The chemical problem at this site is how to cover exposed hydrophobic side chains while also satisfying the backbone hydrogen-bonding groups of open β-strand edges, with charged residues close by. The target is D-beta-D-heptose 7-phosphate kinase from Pseudomonadota, and the binder is a 67-residue minibinder. All structures and binding changes below are computed predictions, and none has been checked by measurement.

Target sequence: MNQYPAERIARARVLVVGDVMLDRYWFGEVDRISPEAPVPVVRVARREDRLGGAANVARNVAALGAQVTLIGVVGADEVGHRIERMAAEEGVRTDLVSDTEHPTTLKMRVLGRQQQLLRVDFEQHPEPAALDGISAAVARQLAQHDIVVLSDYAKGVLDRVESIIAAAVGHSLPVLVDPKGDHYERYRGATLVTPNRAEMREAVGRWKTEDELAERAQRLRLDLDLEALLVTRSEQGMTLFTDAGRDHADAAAHEVYDVSGAGDTVLATLAVMRAVGLSWGDAMRWANRAGGIVVGKLGTSVVTAAELAGEST

Starting binder: MKKKTFQPVTGDNGKYYLATIDYGEYVELIFLDKDKKILLRIEIDKEDYPLSGHPITVYINPILLKN

Structure prediction before any mutation:
Amino acid sequence: MNQYPAERIARARVLVVGDVMLDRYWFGEVDRISPEAPVPVVRVARREDRLGGAANVARNVAALGAQVTLIGVVGADEVGHRIERMAAEEGVRTDLVSDTEHPTTLKMRVLGRQQQLLRVDFEQHPEPAALDGISAAVARQLAQHDIVVLSDYAKGVLDRVESIIAAAVGHSLPVLVDPKGDHYERYRGATLVTPNRAEMREAVGRWKTEDELAERAQRLRLDLDLEALLVTRSEQGMTLFTDAGRDHADAAAHEVYDVSGAGDTVLATLAVMRAVGLSWGDAMRWANRAGGIVVGKLGTSVVTAAELAGEST
Amino acid sequence: MKKKTFQPVTGDNGKYYLATIDYGEYVELIFLDKDKKILLRIEIDKEDYPLSGHPITVYINPILLKN
């Protein structure tokens, strides 16, 4: 692995567009008896907030030492303001569309005795005016960036993804997509799409052999006019498909504590390394190393430039 | 003084209800099954609870559904 190109990365400008959300954790003590019924009572003692969705991708880009701008939709609410503040604290510039009819996407988890008792999702599809605002924000930002990352969590921000891709291609910018769902036609003309194993299976069906995976992956890549398709495969590492064929990297992690956000770290690392001129194969190897590091951390974390560079103590 | 709300909510395994009691400084959330049997009570500081009437979806740990 070549030396980490920290000085070039510091000048890289990454535009992240997608579904922004907050992950909120309520940690509580569980009482076994209610006066009114024999049901558990959770008294919330501690709250933790974590950036989610496209915001987590953006924070990973910043942690790698690159410049990042985040475009998404928030509501005119406490959660939206919280996301703005947390992004700023982590070095992420924001160009967020505020939609007064749209609650900021919040995934609220209630935990007792190290077990998630329930999750409450506050979410609503953005109004058309908010999608107009996304288009306008993209138009303002494209000329000031080197690469575009689209983070799709199927919450509606990327409903007009085709026009976003077309605009980025019109500026000669590479476009990387973290896909969602089974309608990959929406991503036609992107530069790279990076499904995980389950998302790939949803798109092309089950495969029985590596050759069958390669055939289906190359067919999908060519059908969508992509330069590259990168399939992340958890414990099996990741496999890159280009015109040069198949290129595979074995999983880098020795111990896995938490896989949450590993895909965001891989996507961010791919974007940063491509922005500074690395081939897809070299970018994949850096991303595989970054993914291996982040899954060894407790909670949804990022990988820093120092960690990825292999700086010894 | 106390403000109470009661609303149906969509769950991954069907219909549930959420009752909310606002005591001023804290809020109690009461999740109920389709038969309005109480599954869980949550006490939380008011500033931590989003009070908007936006649609919500709940994913309830099956352990709370045992009789």

In the starting model, binder strand 4 pairs with the target backbone from P40 to V44, and strand 5 and the loop after it pair with target L117 to D121. Hydrophobic binder side chains cover target W26, V110, L118, V120 and F122. Each mutant is made from, and compared with, the incumbent, meaning the best design so far.

## Mutant 1: P55R and I60M

With P55R in a loop and I60M on strand 5, predicted binding is about the same, so the starting design stays. Arginine gains a backbone hydrogen bond to target E123, but methionine only grazes target L118, which isoleucine rests against. Elsewhere a salt bridge appears, while some packing on target W26 and V120 goes. The gains and losses may cancel.

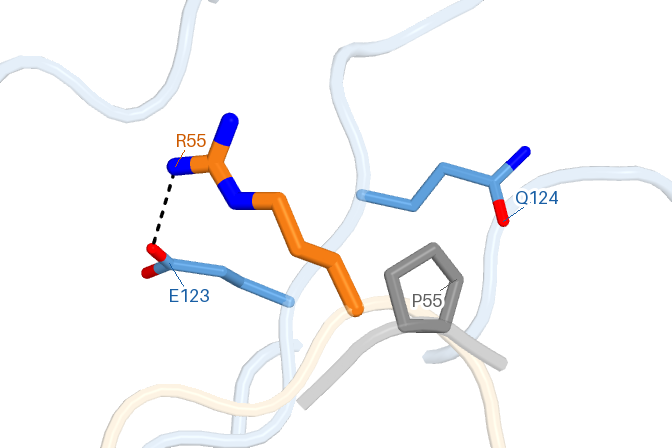
P55R beside target E123 and Q124, with the old side chain gray, the new one orange and target residues blue. Dashes in these pictures mark polar contacts in a single prediction; the text goes by what most predictions agree on, which may be fewer bonds.

## Mutant 2: L40I and I42S

Making L40I and I42S on strand 4 gives a poorer predicted binder, and both are dropped. Binder I40 keeps leucine's partners and adds target V42 and L118, whereas S42 loses isoleucine's contact with target W26 and V110. A small polar group on that hydrophobic patch is the likelier cause, though the two mutations are not separated.

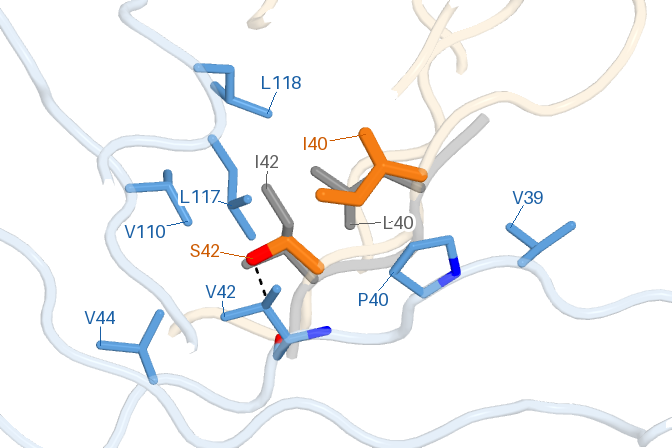
L40I and I42S with target P40, V42, V44, V110, L117 and L118.

## Mutant 3: I42L

I42L alone leaves the prediction essentially unchanged and is not kept. Leucine still covers target W26 and V110 and also reaches target V42 and V44. The position apparently accepts either branching pattern in an aliphatic side chain of this size.

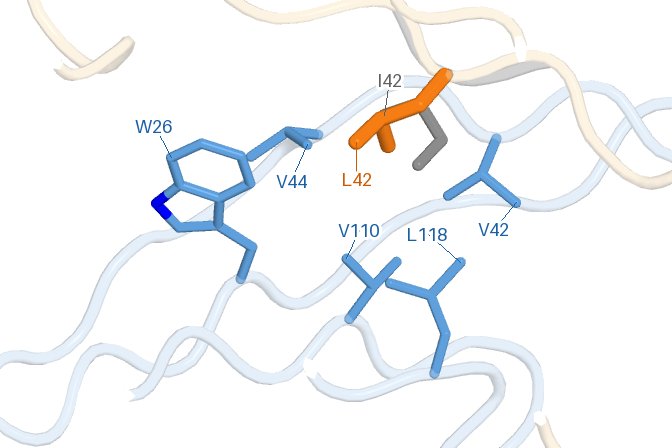
I42L among target W26, V42, V44, V110 and L118.

## Mutant 4: N61H

Just after strand 5, N61H yields a comparable predicted binder, and the incumbent stands. Histidine gives up asparagine's hydrogen bond to the backbone of target Q116 but retains both backbone pairing and packing with target L117. Either the lost bond matters little, or a new salt bridge from binder E43 to target R43 offsets it.

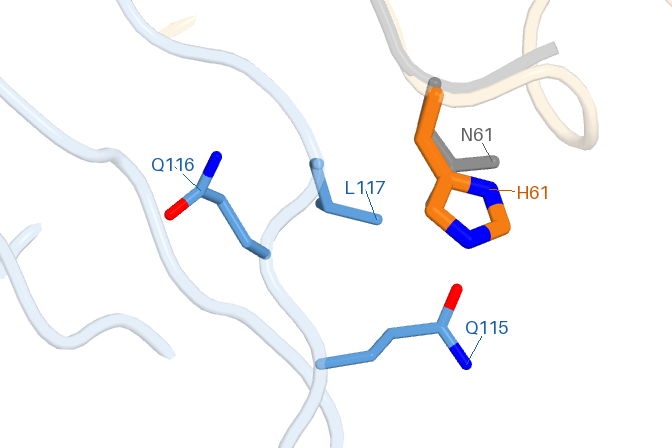
N61H next to target Q115, Q116 and L117.

## Mutant 5: R41Q

The strand 4 mutant R41Q is neither a better nor a poorer predicted binder, so arginine stays. Glutamine trades the backbone bond with target P40 for a hydrogen bond to target S34, while still lying against target V41 and pairing with target V42. The positive charge seems dispensable.

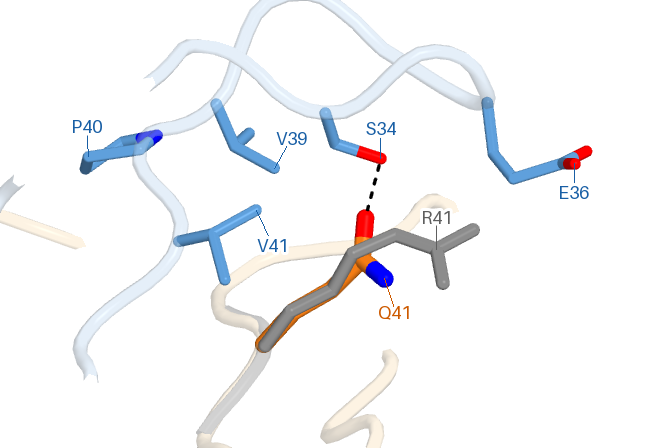
R41Q near target S34, E36, P40 and V41.

## Mutant 6: R41F and I44F

Combining R41F and I44F on strand 4 makes no real difference to predicted binding, and neither is carried forward. Binder F41 preserves the backbone pairing and adds contact with target V39, while F44 meets target W26 and V44 as isoleucine does. Binder L29 and F31 lose contact with target W26 and V120 respectively, so the rings may simply redistribute the packing.

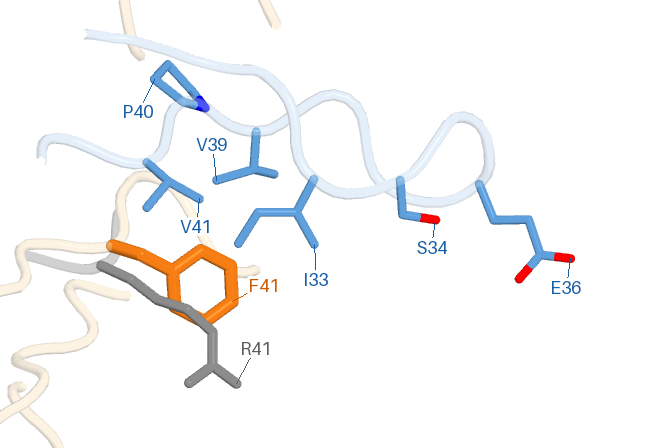
R41F with target I33, S34, E36, V39, P40 and V41.

## Mutant 7: L40N and R41W

L40N together with R41W makes a poorer predicted binder, leaving the incumbent in place. The mutant cannot be placed reliably on the target, so only the old contacts offer a clue. Binder L40 sits against target P40 and L117, a nonpolar setting ill suited to an amide. Since position 41 tolerates glutamine and phenylalanine, I suspect L40N, but tryptophan's bulk could contribute.

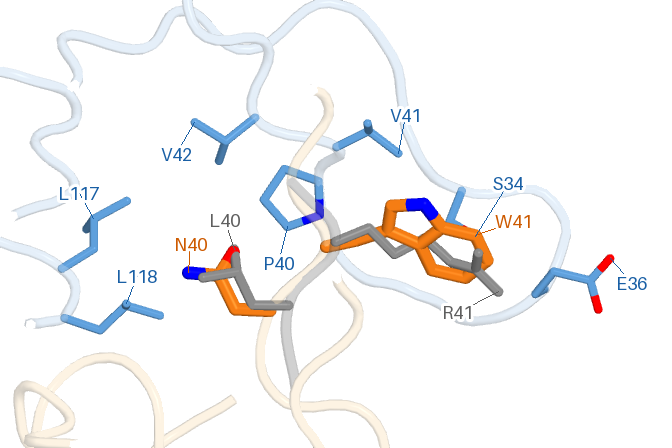
L40N and R41W with target P40, V41, V42, L117 and L118.

## Mutant 8: R41V and E43I

R41V and E43I, again on strand 4, produce a better predicted binder that becomes the incumbent. The contacts do not explain why: both positions keep their backbone bonds and their packing on target V41, and position 43 still touches target R43. Plausibly, β-branched residues favor the strand conformation and cost less to desolvate than charged ones. Neither mutation can be credited alone.

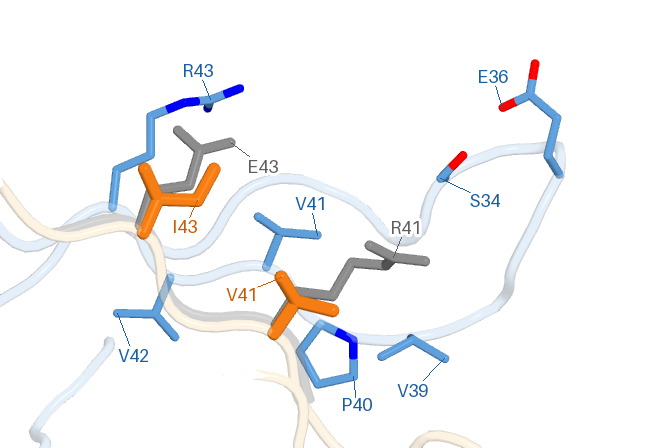
R41V and E43I along target V39, P40, V41, V42 and R43.

## Mutant 9: P50V and Y59W

Adding P50V in a loop and Y59W on strand 5 gives a better predicted binder, and both are kept. Binder P50, which by now rests on target W26, becomes a valine that only brushes target R24 and E78. Tryptophan retains tyrosine's backbone bond and packing with target R119, and exchanges target D121 for Q116 and L118, while binder I60 leaves that leucine. The broader ring may cover this strand more effectively, although a change in the loop could also be responsible.

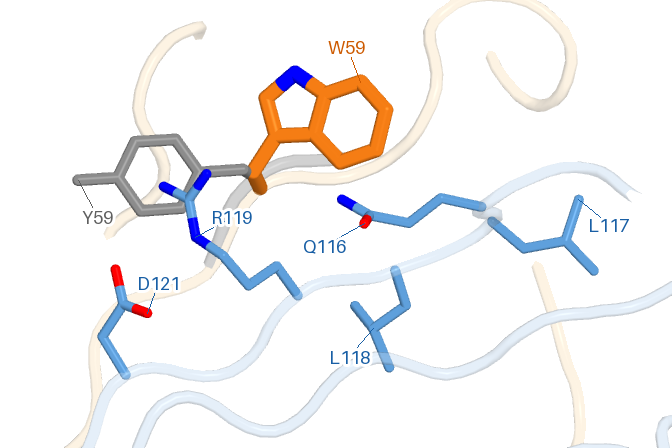
Y59W beside target Q116, L117, L118, R119 and D121.

## Mutant 10: I42Y and I44W

The strand 4 pair I42Y and I44W results in a far poorer predicted binder and is discarded. No trustworthy bound arrangement emerges. In the incumbent, both isoleucines touch target W26, so enlarging them together probably crowds it. Phenylalanine is tolerated at binder position 44 in mutant 6, which argues against a general ban on rings there.

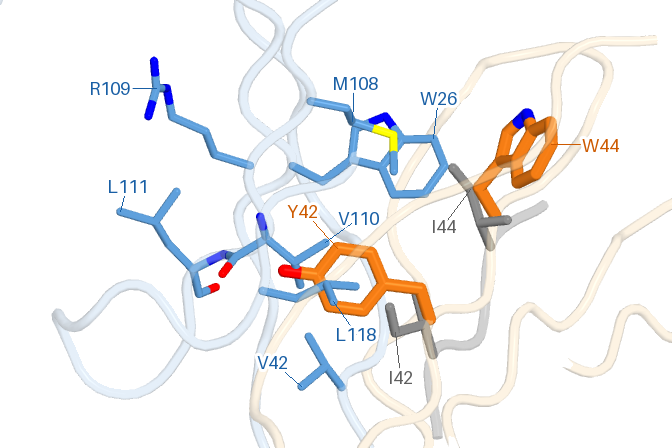
I42Y and I44W laid onto the earlier design's pose, with target W26, V42, M108, V110 and L118.

## Mutant 11: V58D

On strand 5, V58D makes a much poorer predicted binder, so valine stays. Valine lies against target V120, whereas aspartate finds no lasting partner. The binder shifts, with its T57 losing the backbone bond to target D121 and its T10 and D12 pairing with that strand instead. The likely reason is the cost of burying a carboxylate against a hydrophobic surface.

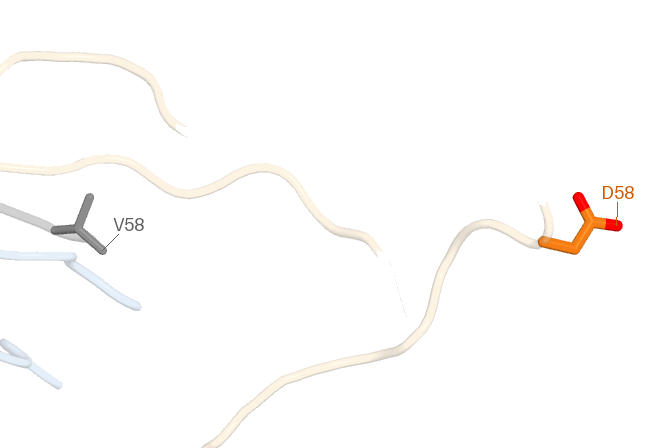
V58D with the old binder laid onto the new pose and no target residue near enough to draw.

## Mutant 12: I56F

I56F, also on strand 5, is a better predicted binder and takes over as incumbent. Phenylalanine has the same partners as isoleucine, target V120 and F122, but may fill the space more fully and interact favorably with the neighboring ring. Binder V58 gains contact with target L118, and the improvement comes despite the loss of the salt bridge from binder D48 to target R47.

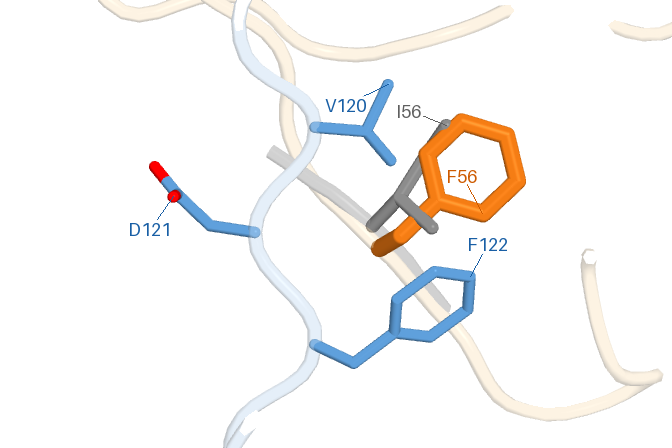
I56F against target V120, D121 and F122.

## Mutant 13: D48E

Predicted binding holds roughly level with the loop mutation D48E, which is not adopted. Aspartate only skims target W26 and R47, while the longer glutamate restores the salt bridge to that arginine. Competition from water may limit its value, and binder L29 also loses contact with target W26.

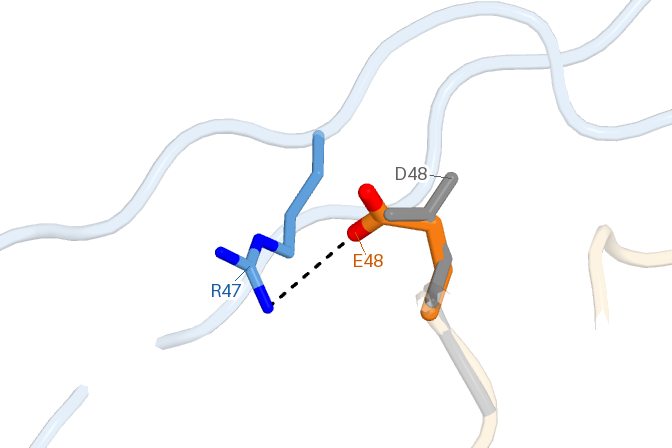
D48E beside target R47.

## Mutant 14: L51F

In the same loop, L51F gives about as good a predicted binder as the incumbent, which remains. Phenylalanine keeps leucine's contacts with target M108 and F122 and adds target V120. Nearby loop residues gain contacts too, while binder L29 leaves target W26. Leucine may already cover this patch adequately.

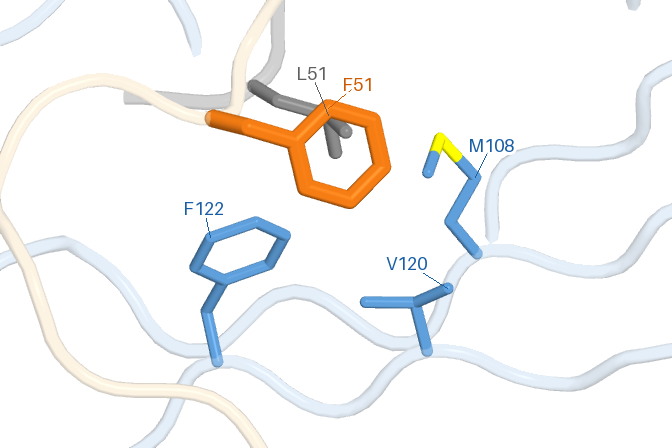
L51F with target M108, V120 and F122.

## What the predictions favor

The best design is mutant 12, a far better predicted binder than the start, with a confidently modelled interface. It carries R41V, E43I, P50V, I56F and Y59W.

Final binder: MKKKTFQPVTGDNGKYYLATIDYGEYVELIFLDKDKKILLVIIIDKEDYVLSGHPFTVWINPILLKN

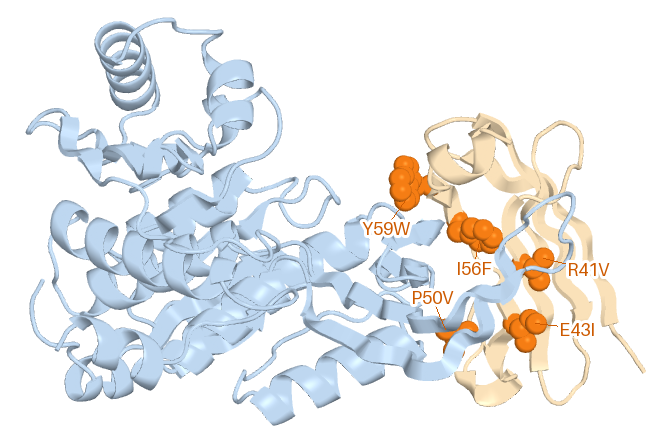
The whole final complex, with the target pale blue, the binder pale orange and side chains that differ from the start as orange spheres.

The predictions favor a binder that pairs with both target strand edges and covers the adjoining surface with fitted hydrophobic side chains. On binder strand 4, that means medium aliphatic residues at 40 and 42, valine and isoleucine together at 41 and 43, and isoleucine or possibly phenylalanine at 44. On strand 5, they favor phenylalanine at 56, valine at 58 and tryptophan at 59, the last tested only alongside P50V, with backbone pairing through 57, 59 and the adjacent 61.

They disfavor a negative charge at binder position 58 and, judging from double mutants, small polar residues at 40 or 42 and large aromatics at 42 and 44 together. Extra salt bridges and hydrogen bonds around the rim bring no clear predicted gain.